# A nanobody against a PIN domain-containing protein

The target is a PIN domain-containing protein from the Terrabacteria group: MTLVNKPARPAITTKDYELAAEFFNTCRRNGVQGSNTDFLICAVAHRRGYSIYTTDKDFENFRSYIPVVLY

The starting binder is a nanobody, numbered sequentially rather than by an antibody scheme: QVQLQESGGGLVQAGGSLRLSCAASGSGVSIALFDWDRQAPGKQRELVATINGKNTATYADSVKGRFTISRDNAKNTVYLQMNSLKPEDTAVYYCNAEIESYGGRIYTYWGQGTQVTVSS

Predicted structure:
């Protein structure tokens, strides 16, 4: 399960989707794959300054290339 | 309401540098996130750089290593230091600011833009 450190579902904006696409491309160029949902979570968390609480180990791989803050 | 004012644009030769500033003014709210976007004539607007409230930055691949975003929270001002400029960097640069309200709603404010022209 992957959660951000906010108690409600955050509103998702066009700029969140745009950043998620940048994150996807950055990770892909470096040989790291992830789902569109994973990168949207990363984009929302970055743009809001949130930490991500997750059991999904893929987020450790993302941290090498995009700004992911894990609990 | 928040108002954004960009400055620092101009004409510069390729290889040169410029520093853009964007000052937020208004009712004293803290800006959660600043972005710089740019748009060249006939092209779609593109994201250049972001900086969140924790001072963590991201960059478009086309500007990594050449541009640096920073912010001064006491002045509610964001900066874009642009080094090693290329003709491809020619665009109108827009500052964008986001405020997250209670309940998760995002309020977005845009500046009027500042022209950057890089001659070869």
């Amino acid at each position: 399960m992957t959660l951000v450190n906010k108690p409600a579902r955050p509103a998702i904006t066009t700029k969140d989707y745009e950043l998620a696409a940048e994150f996807f491309n950055t990770c892909r160029r470096n040989g790291v794959q992830g789902s569109n949902t994973d990168f949207l979570i990363c984009a929302v968390a970055h743009r809001r300054g949130y930490s991500i609480y997750t059991t999904d180990k893929d987020f450790e791989n993302f941290r090498s290339y995009i700004p992911v803050v894990l609990y | 309401q928040v108002q954004l004012q960009e400055s620092g644009g101009g004409l510069v030769q390729a290889g040169g540098s410029l520093r853009l500033s964007c000052a937020a003014s208004g009712s004293g709210v803290s800006i959660a996130l600043f972005d710089w976007d740019r748009q060249a004539p006939g092209k779609q607007r593109e994201l250049v750089a972001t900086i969140n409230g924790k001072n963590t930055a991201t960059y478009a691949d086309s500007v990594k290593g050449r541009f640096t975003i920073s912010r001064d929270n006491a002045k509610n001002t964001v900066y874009l230091q642009m080094n090693s400029l290329k003709p491809e960097d020619t665009a109108v640069y827009y500052c964008n600011a986001e405020i997250e309200s209670y309940g998760g709603r995002i309020y977005t404010y845009w500046g009027q833009g500042t022209q950057v022209t890089v001659s070869s």

All structures and binding changes here are computer predictions, not laboratory measurements.

## The loops around target H46 and R47

With L33H/I106G, predicted affinity decreases relative to the baseline, which is the starting design. In the binder, L33 of CDR1 lies against target R47, and I106 of CDR3 against target T13 and R48. The mutant has no reliable docked position. Histidine is more polar than leucine and glycine has no side chain, so either mutation could cost nonpolar contact.

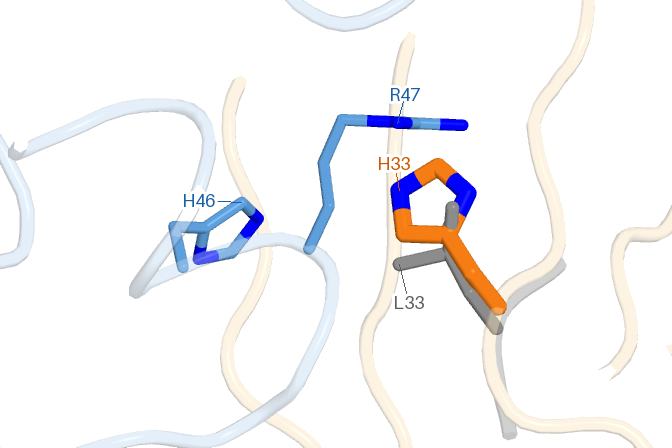
L33H beside target H46 and R47, with the old side chain gray, the new one orange and target residues blue. Dashes in these pictures mark polar contacts in a single prediction; the text counts only contacts that most of the models share.

N52H/I106Q leaves predicted affinity greatly diminished. Binder N52, in CDR2, rests on target H46 and hydrogen-bonds to its backbone. A histidine ring may not reproduce that geometry, while glutamine puts a polar amide where I106 offered hydrocarbon. The model cannot place this mutant with confidence.

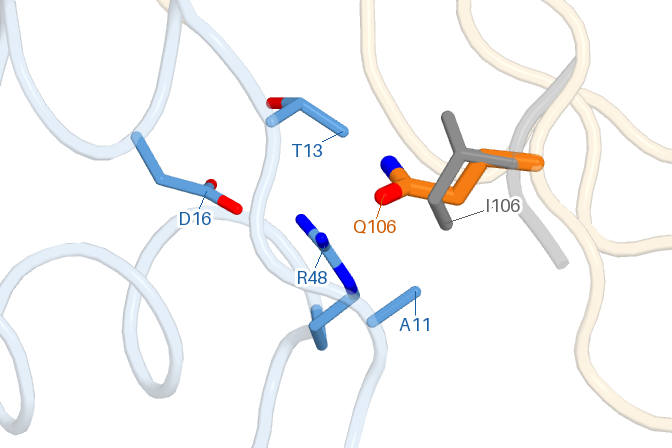
I106Q, laid onto the baseline pose, with target A11, T13, D16 and R48.

D35P/G104S is predicted to weaken binding severely. Binder D35, in CDR1, forms salt bridges with target K15 and R47, whereas G104, in CDR3, only grazes target A11. No dependable complex emerges. Proline removes the negative charge and constrains the backbone, making it the likelier cause, though the serine is not tested alone.

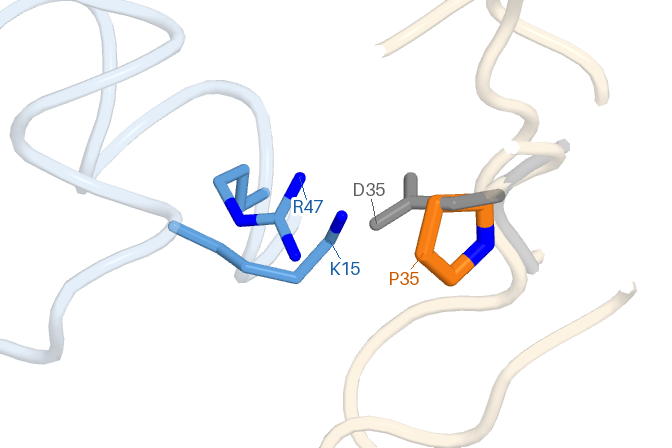
D35P, laid onto the baseline pose, with target K15 and R47.

Modelled binding after D35N/N52G is far worse than the baseline's, and the docking is uncertain. Asparagine keeps roughly the shape of binder D35 but lacks its charge, while glycine removes the side chain that holds target H46. The loss could come from either site or both.

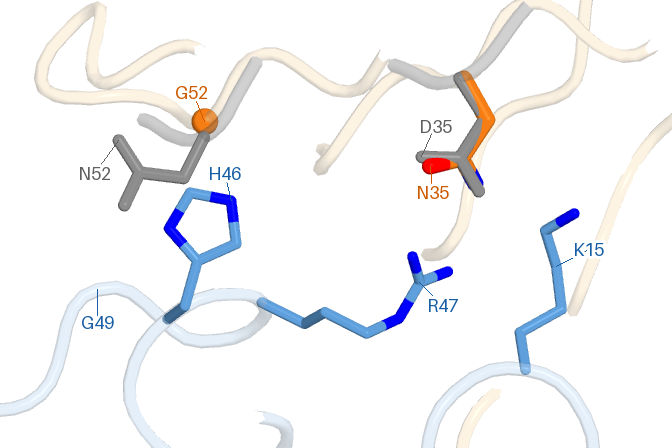
N52G and D35N, laid onto the baseline pose, with target K15, H46, R47 and G49.

## CDR3 and the region near target Y50

The A57M/E100A mutant comes out far behind in predicted affinity. Binder A57, in CDR2, has only marginal contact with target H46, but E100, in CDR3, hydrogen-bonds to target Y50. Alanine cannot make that bond, and methionine adds bulk near H46. The resulting complex is too uncertain to show which matters more.

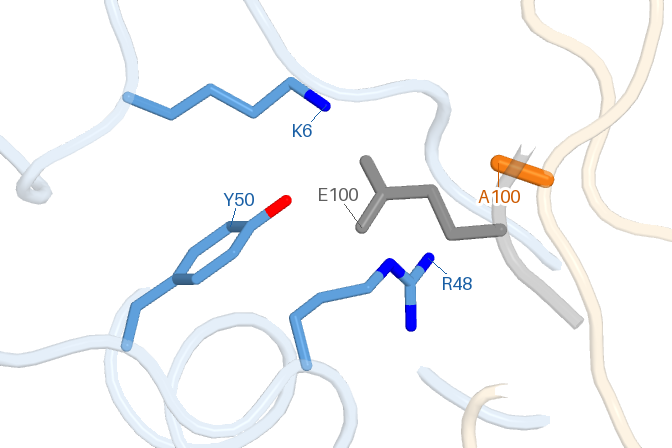
E100A, laid onto the baseline pose, with target K6, R48 and Y50.

The computed effect of E100L/G104D is strongly unfavorable, with no settled binding mode. Leucine cannot accept the hydrogen bond from target Y50. Aspartate supplies a negative charge elsewhere in the binder's CDR3, near target A11, but does not rescue the mutant and may itself restrict a loop that had a flexible glycine.

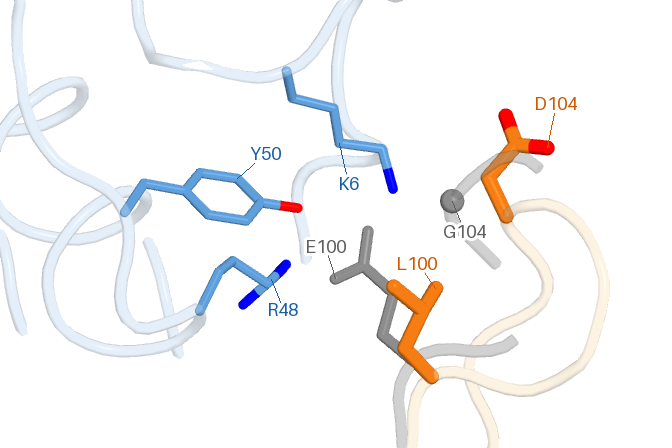
E100L and G104D, laid onto the baseline pose, with target K6, R48 and Y50.

Following E100V/I106V, predicted affinity drops sharply, and the binder's placement is unresolved. Shortening binder I106 by a methyl group is a mild change against target T13 and R48. Losing E100's carboxylate is more drastic, and is a feature shared with the previous two mutants, which points to the Y50 hydrogen bond.

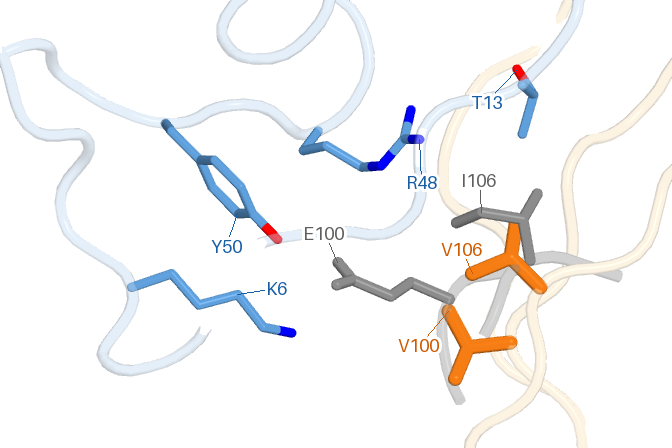
I106V and E100V, laid onto the baseline pose, with target K6, T13, R48 and Y50.

N96A/G104R also leaves computed affinity much diminished, without a trustworthy pose. Both binder positions are in CDR3 and make little contact: N96 brushes target K15 and R47, and G104 brushes A11. These contacts do not explain so large a loss. Altered loop shape, or an arginine facing a basic surface, might contribute.

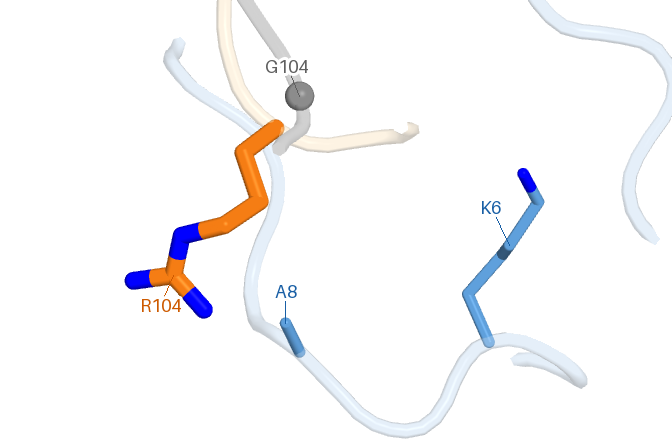
G104R with target K6 and A8.

N96W/E100I is predicted to weaken binding greatly and yields no credible docking. Tryptophan brings a large ring to a binder position at the edge of target K15 and R47, and isoleucine cannot hydrogen-bond to target Y50. Every nonpolar replacement of E100 has fared poorly, although always alongside another mutation.

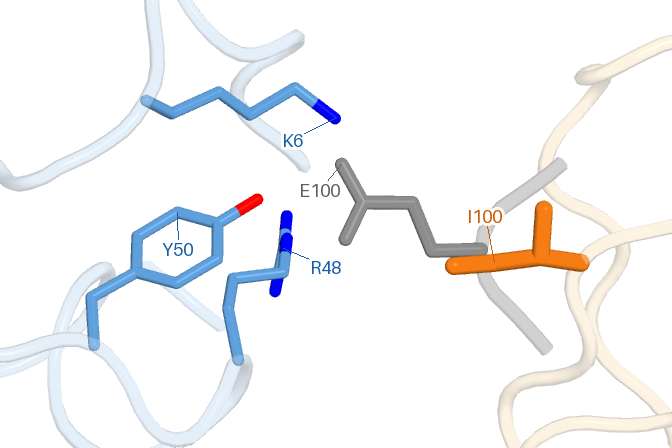
E100I, laid onto the baseline pose, with target K6, R48 and Y50.

## The surface spanning target K15, F23 and H46

Predicted binding after D35L/T50S is far below the baseline's, and the complex is ill-defined. Leucine offers no charge to target K15 and R47. Binder T50, in CDR2, hydrogen-bonds to target H46, and serine keeps the hydroxyl such a bond needs, so the lost salt bridges are the more plausible cause.

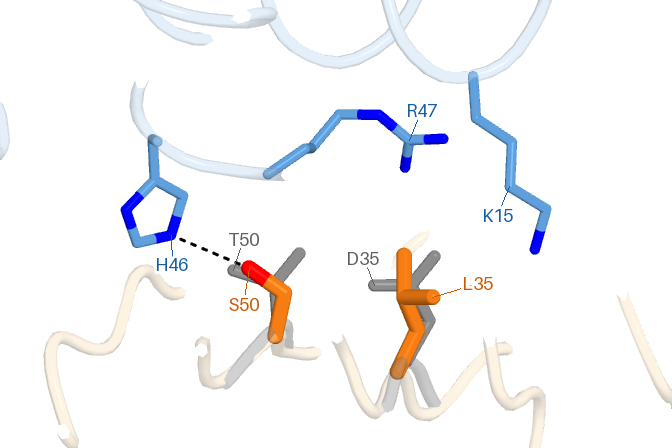
D35L and T50S with target K15, H46 and R47.

The G53N/T58V mutant comes out ahead in predicted affinity and becomes the baseline. Both mutations are in CDR2. Binder G53 had no consistent target contact, and N53 lightly touches target R48 and G49. V58 sits against target F23, H46 and P67, just as T58 did. Exchanging a hydroxyl for a methyl group plausibly suits this largely nonpolar patch, though the two mutations are not separated. The gain comes even though binder T50 loses its hydrogen bond to H46, suggesting that bond is dispensable.

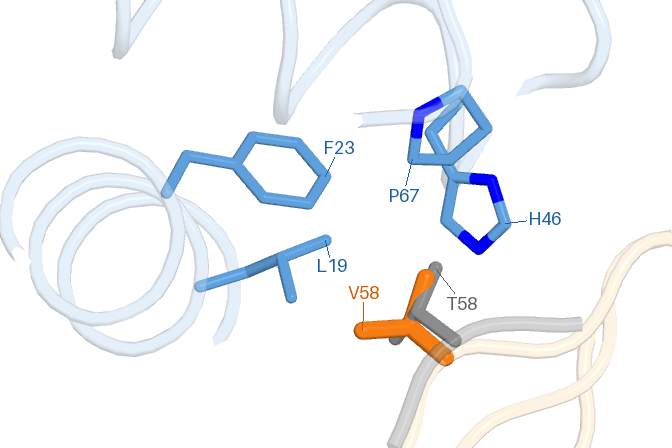
T58V with target L19, F23, H46 and P67.

The modelled effect of D35H/I106L is unfavorable against this new baseline. Binder H35 rests on target K15, but the salt bridges to K15 and R47 are gone. L106 keeps contact with target R48 and loses T13. Elsewhere, R48 gains a salt bridge with binder E100 and a hydrogen bond to the backbone of binder G104. These additions apparently do not make up for the losses, and the baseline stays.

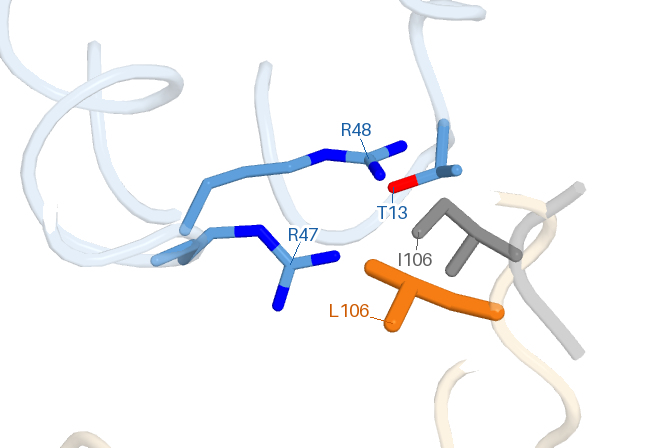
I106L with target T13, R47 and R48.

## The rim near target R47 and G49

With L33D/N52G, predicted affinity decreases steeply, and no clear pose is found. Aspartate might seem a natural partner for target R47, but it replaces a nonpolar contact with a charge close to the binder's own D35. Glycine again removes N52's hydrogen bonding to target H46, so the aspartate cannot be judged separately.

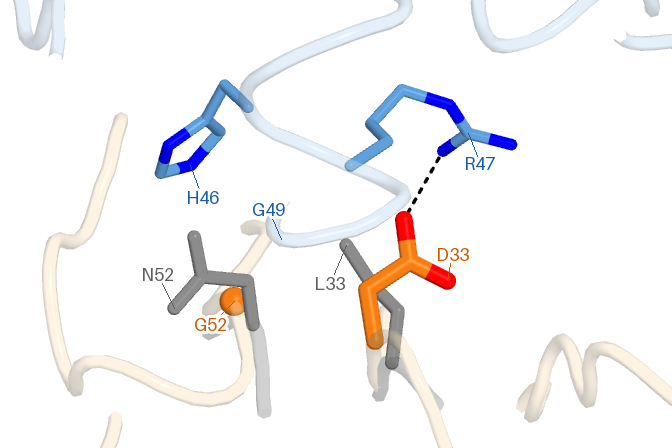
L33D and N52G with target H46, R47 and G49.

L33A/K54R improves predicted affinity and is carried forward as the baseline. Binder A33 still contacts target R47, so leucine's bulk appears unnecessary. In CDR2, R54 keeps the hydrogen bond that K54 made to the backbone of target G49, and now also lies against that residue. Binder T50 gains a hydrogen bond to target R47, and binder E98 gains one to target T13. A smaller residue at 33 may let neighbors settle closer, and arginine's flat end offers more contact surface, but either could account for the gain.

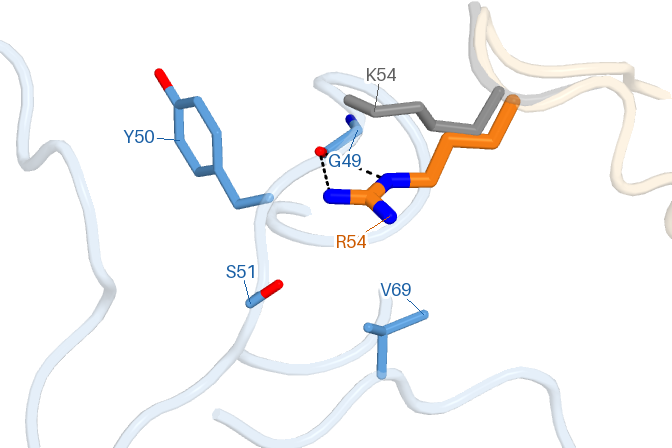
K54R with target G49, Y50, S51 and V69.

## The center and edges of the binding face

N52Q/V58L is predicted to weaken binding markedly, leaving the binder without a well-supported position. Both mutations keep the chemistry and lengthen the side chain. Glutamine may overshoot the hydrogen bonds that binder N52 makes to target H46. Leucine may crowd the patch where binder V58 now meets target L19, F23, H46 and P67.

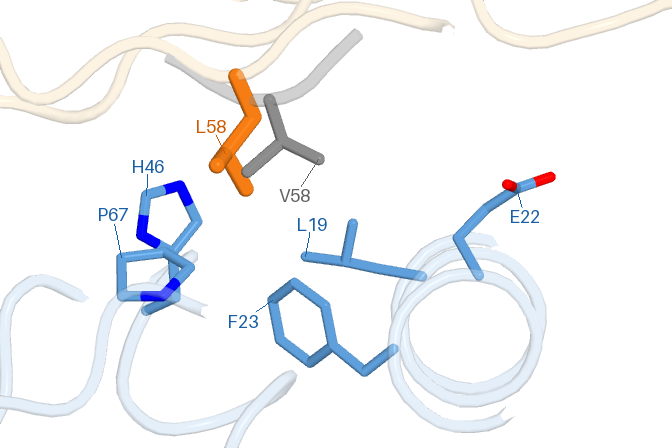
V58L with target L19, E22, F23, H46 and P67.

Computed binding after D35R/G103Y is much worse than the baseline's, with no convincing complex. Arginine reverses the binder's charge opposite target K15 and R47, likely turning attraction into repulsion. Tyrosine adds bulk in CDR3, where G103 only skims target P7 and A8. The result fits the other mutants that give up D35.

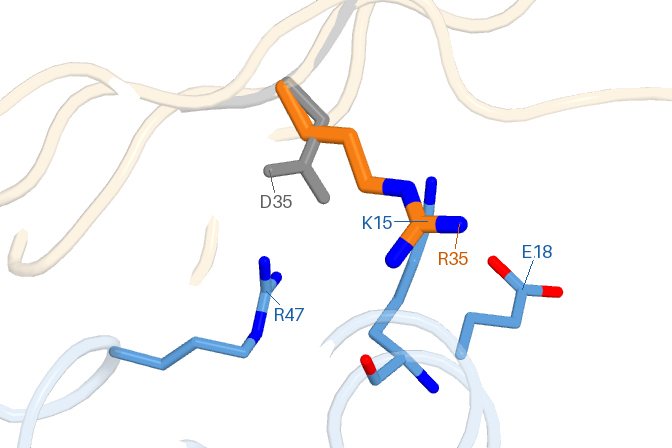
D35R, laid onto the baseline pose, with target K15, E18 and R47.

The S30D/T108S mutant comes out ahead in predicted affinity and becomes the baseline. Neither binder position, 30 in CDR1 or 108 in CDR3, makes steady contact with the target before or after mutation. The contacts therefore do not explain the gain, though loop shape or overall charge could play a part.

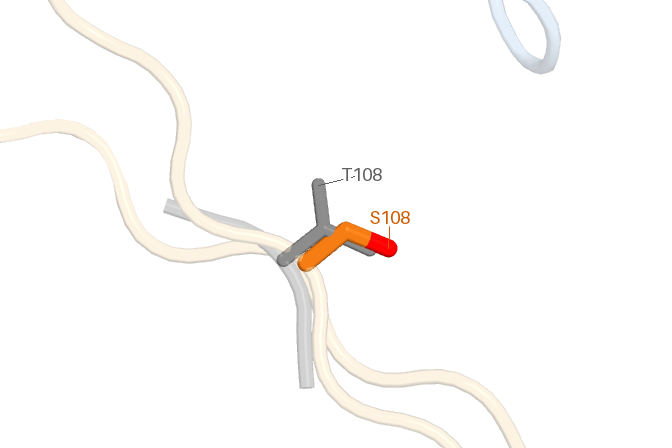
T108S, with no target residue close enough to be drawn.

## The whole interface

The best design carries S30D/L33A/G53N/K54R/T58V/T108S. It is predicted to bind far better than the starting design, and its interface is modelled with confidence.

Its sequence is: QVQLQESGGGLVQAGGSLRLSCAASGSGVDIAAFDWDRQAPGKQRELVATINNRNTAVYADSVKGRFTISRDNAKNTVYLQMNSLKPEDTAVYYCNAEIESYGGRIYSYWGQGTQVTVSS

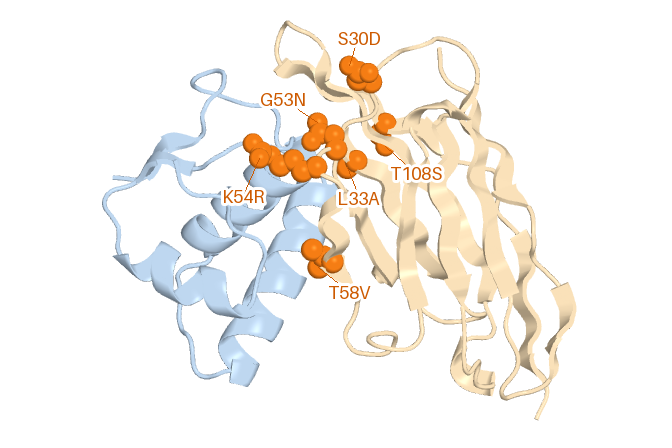
The final complex, with the target pale blue, the binder pale orange and side chains that differ from the start as orange spheres.

The predictions favor acidic binder residues facing the target's K15 and R47. D35 forms salt bridges with both, supported by framework D37 at K15 and by E98 of CDR3 at R47. Farther out, binder R45 pairs with target E18, and binder D61 with target R29. They also favor well-placed hydrogen bonds: asparagine at 52 for the backbone of target H46, glutamate at 100 for target Y50, and arginine at 54 for the backbone of target G49.

For nonpolar contact, the favored binder residues are valine at 58 against target L19, F23, H46 and P67, alanine at 33 against target R47, and isoleucine at 106 against target T13 and R48.

The predictions argue against removing or reversing the charge at binder position 35, changing the length or shape of N52, and making position 100 nonpolar. Mutants that replace N96, G103, G104 or I106, or enlarge V58, also lose ground. Because every mutation came paired with another, the patterns that recur at positions 35, 52 and 100 are the firmest guidance.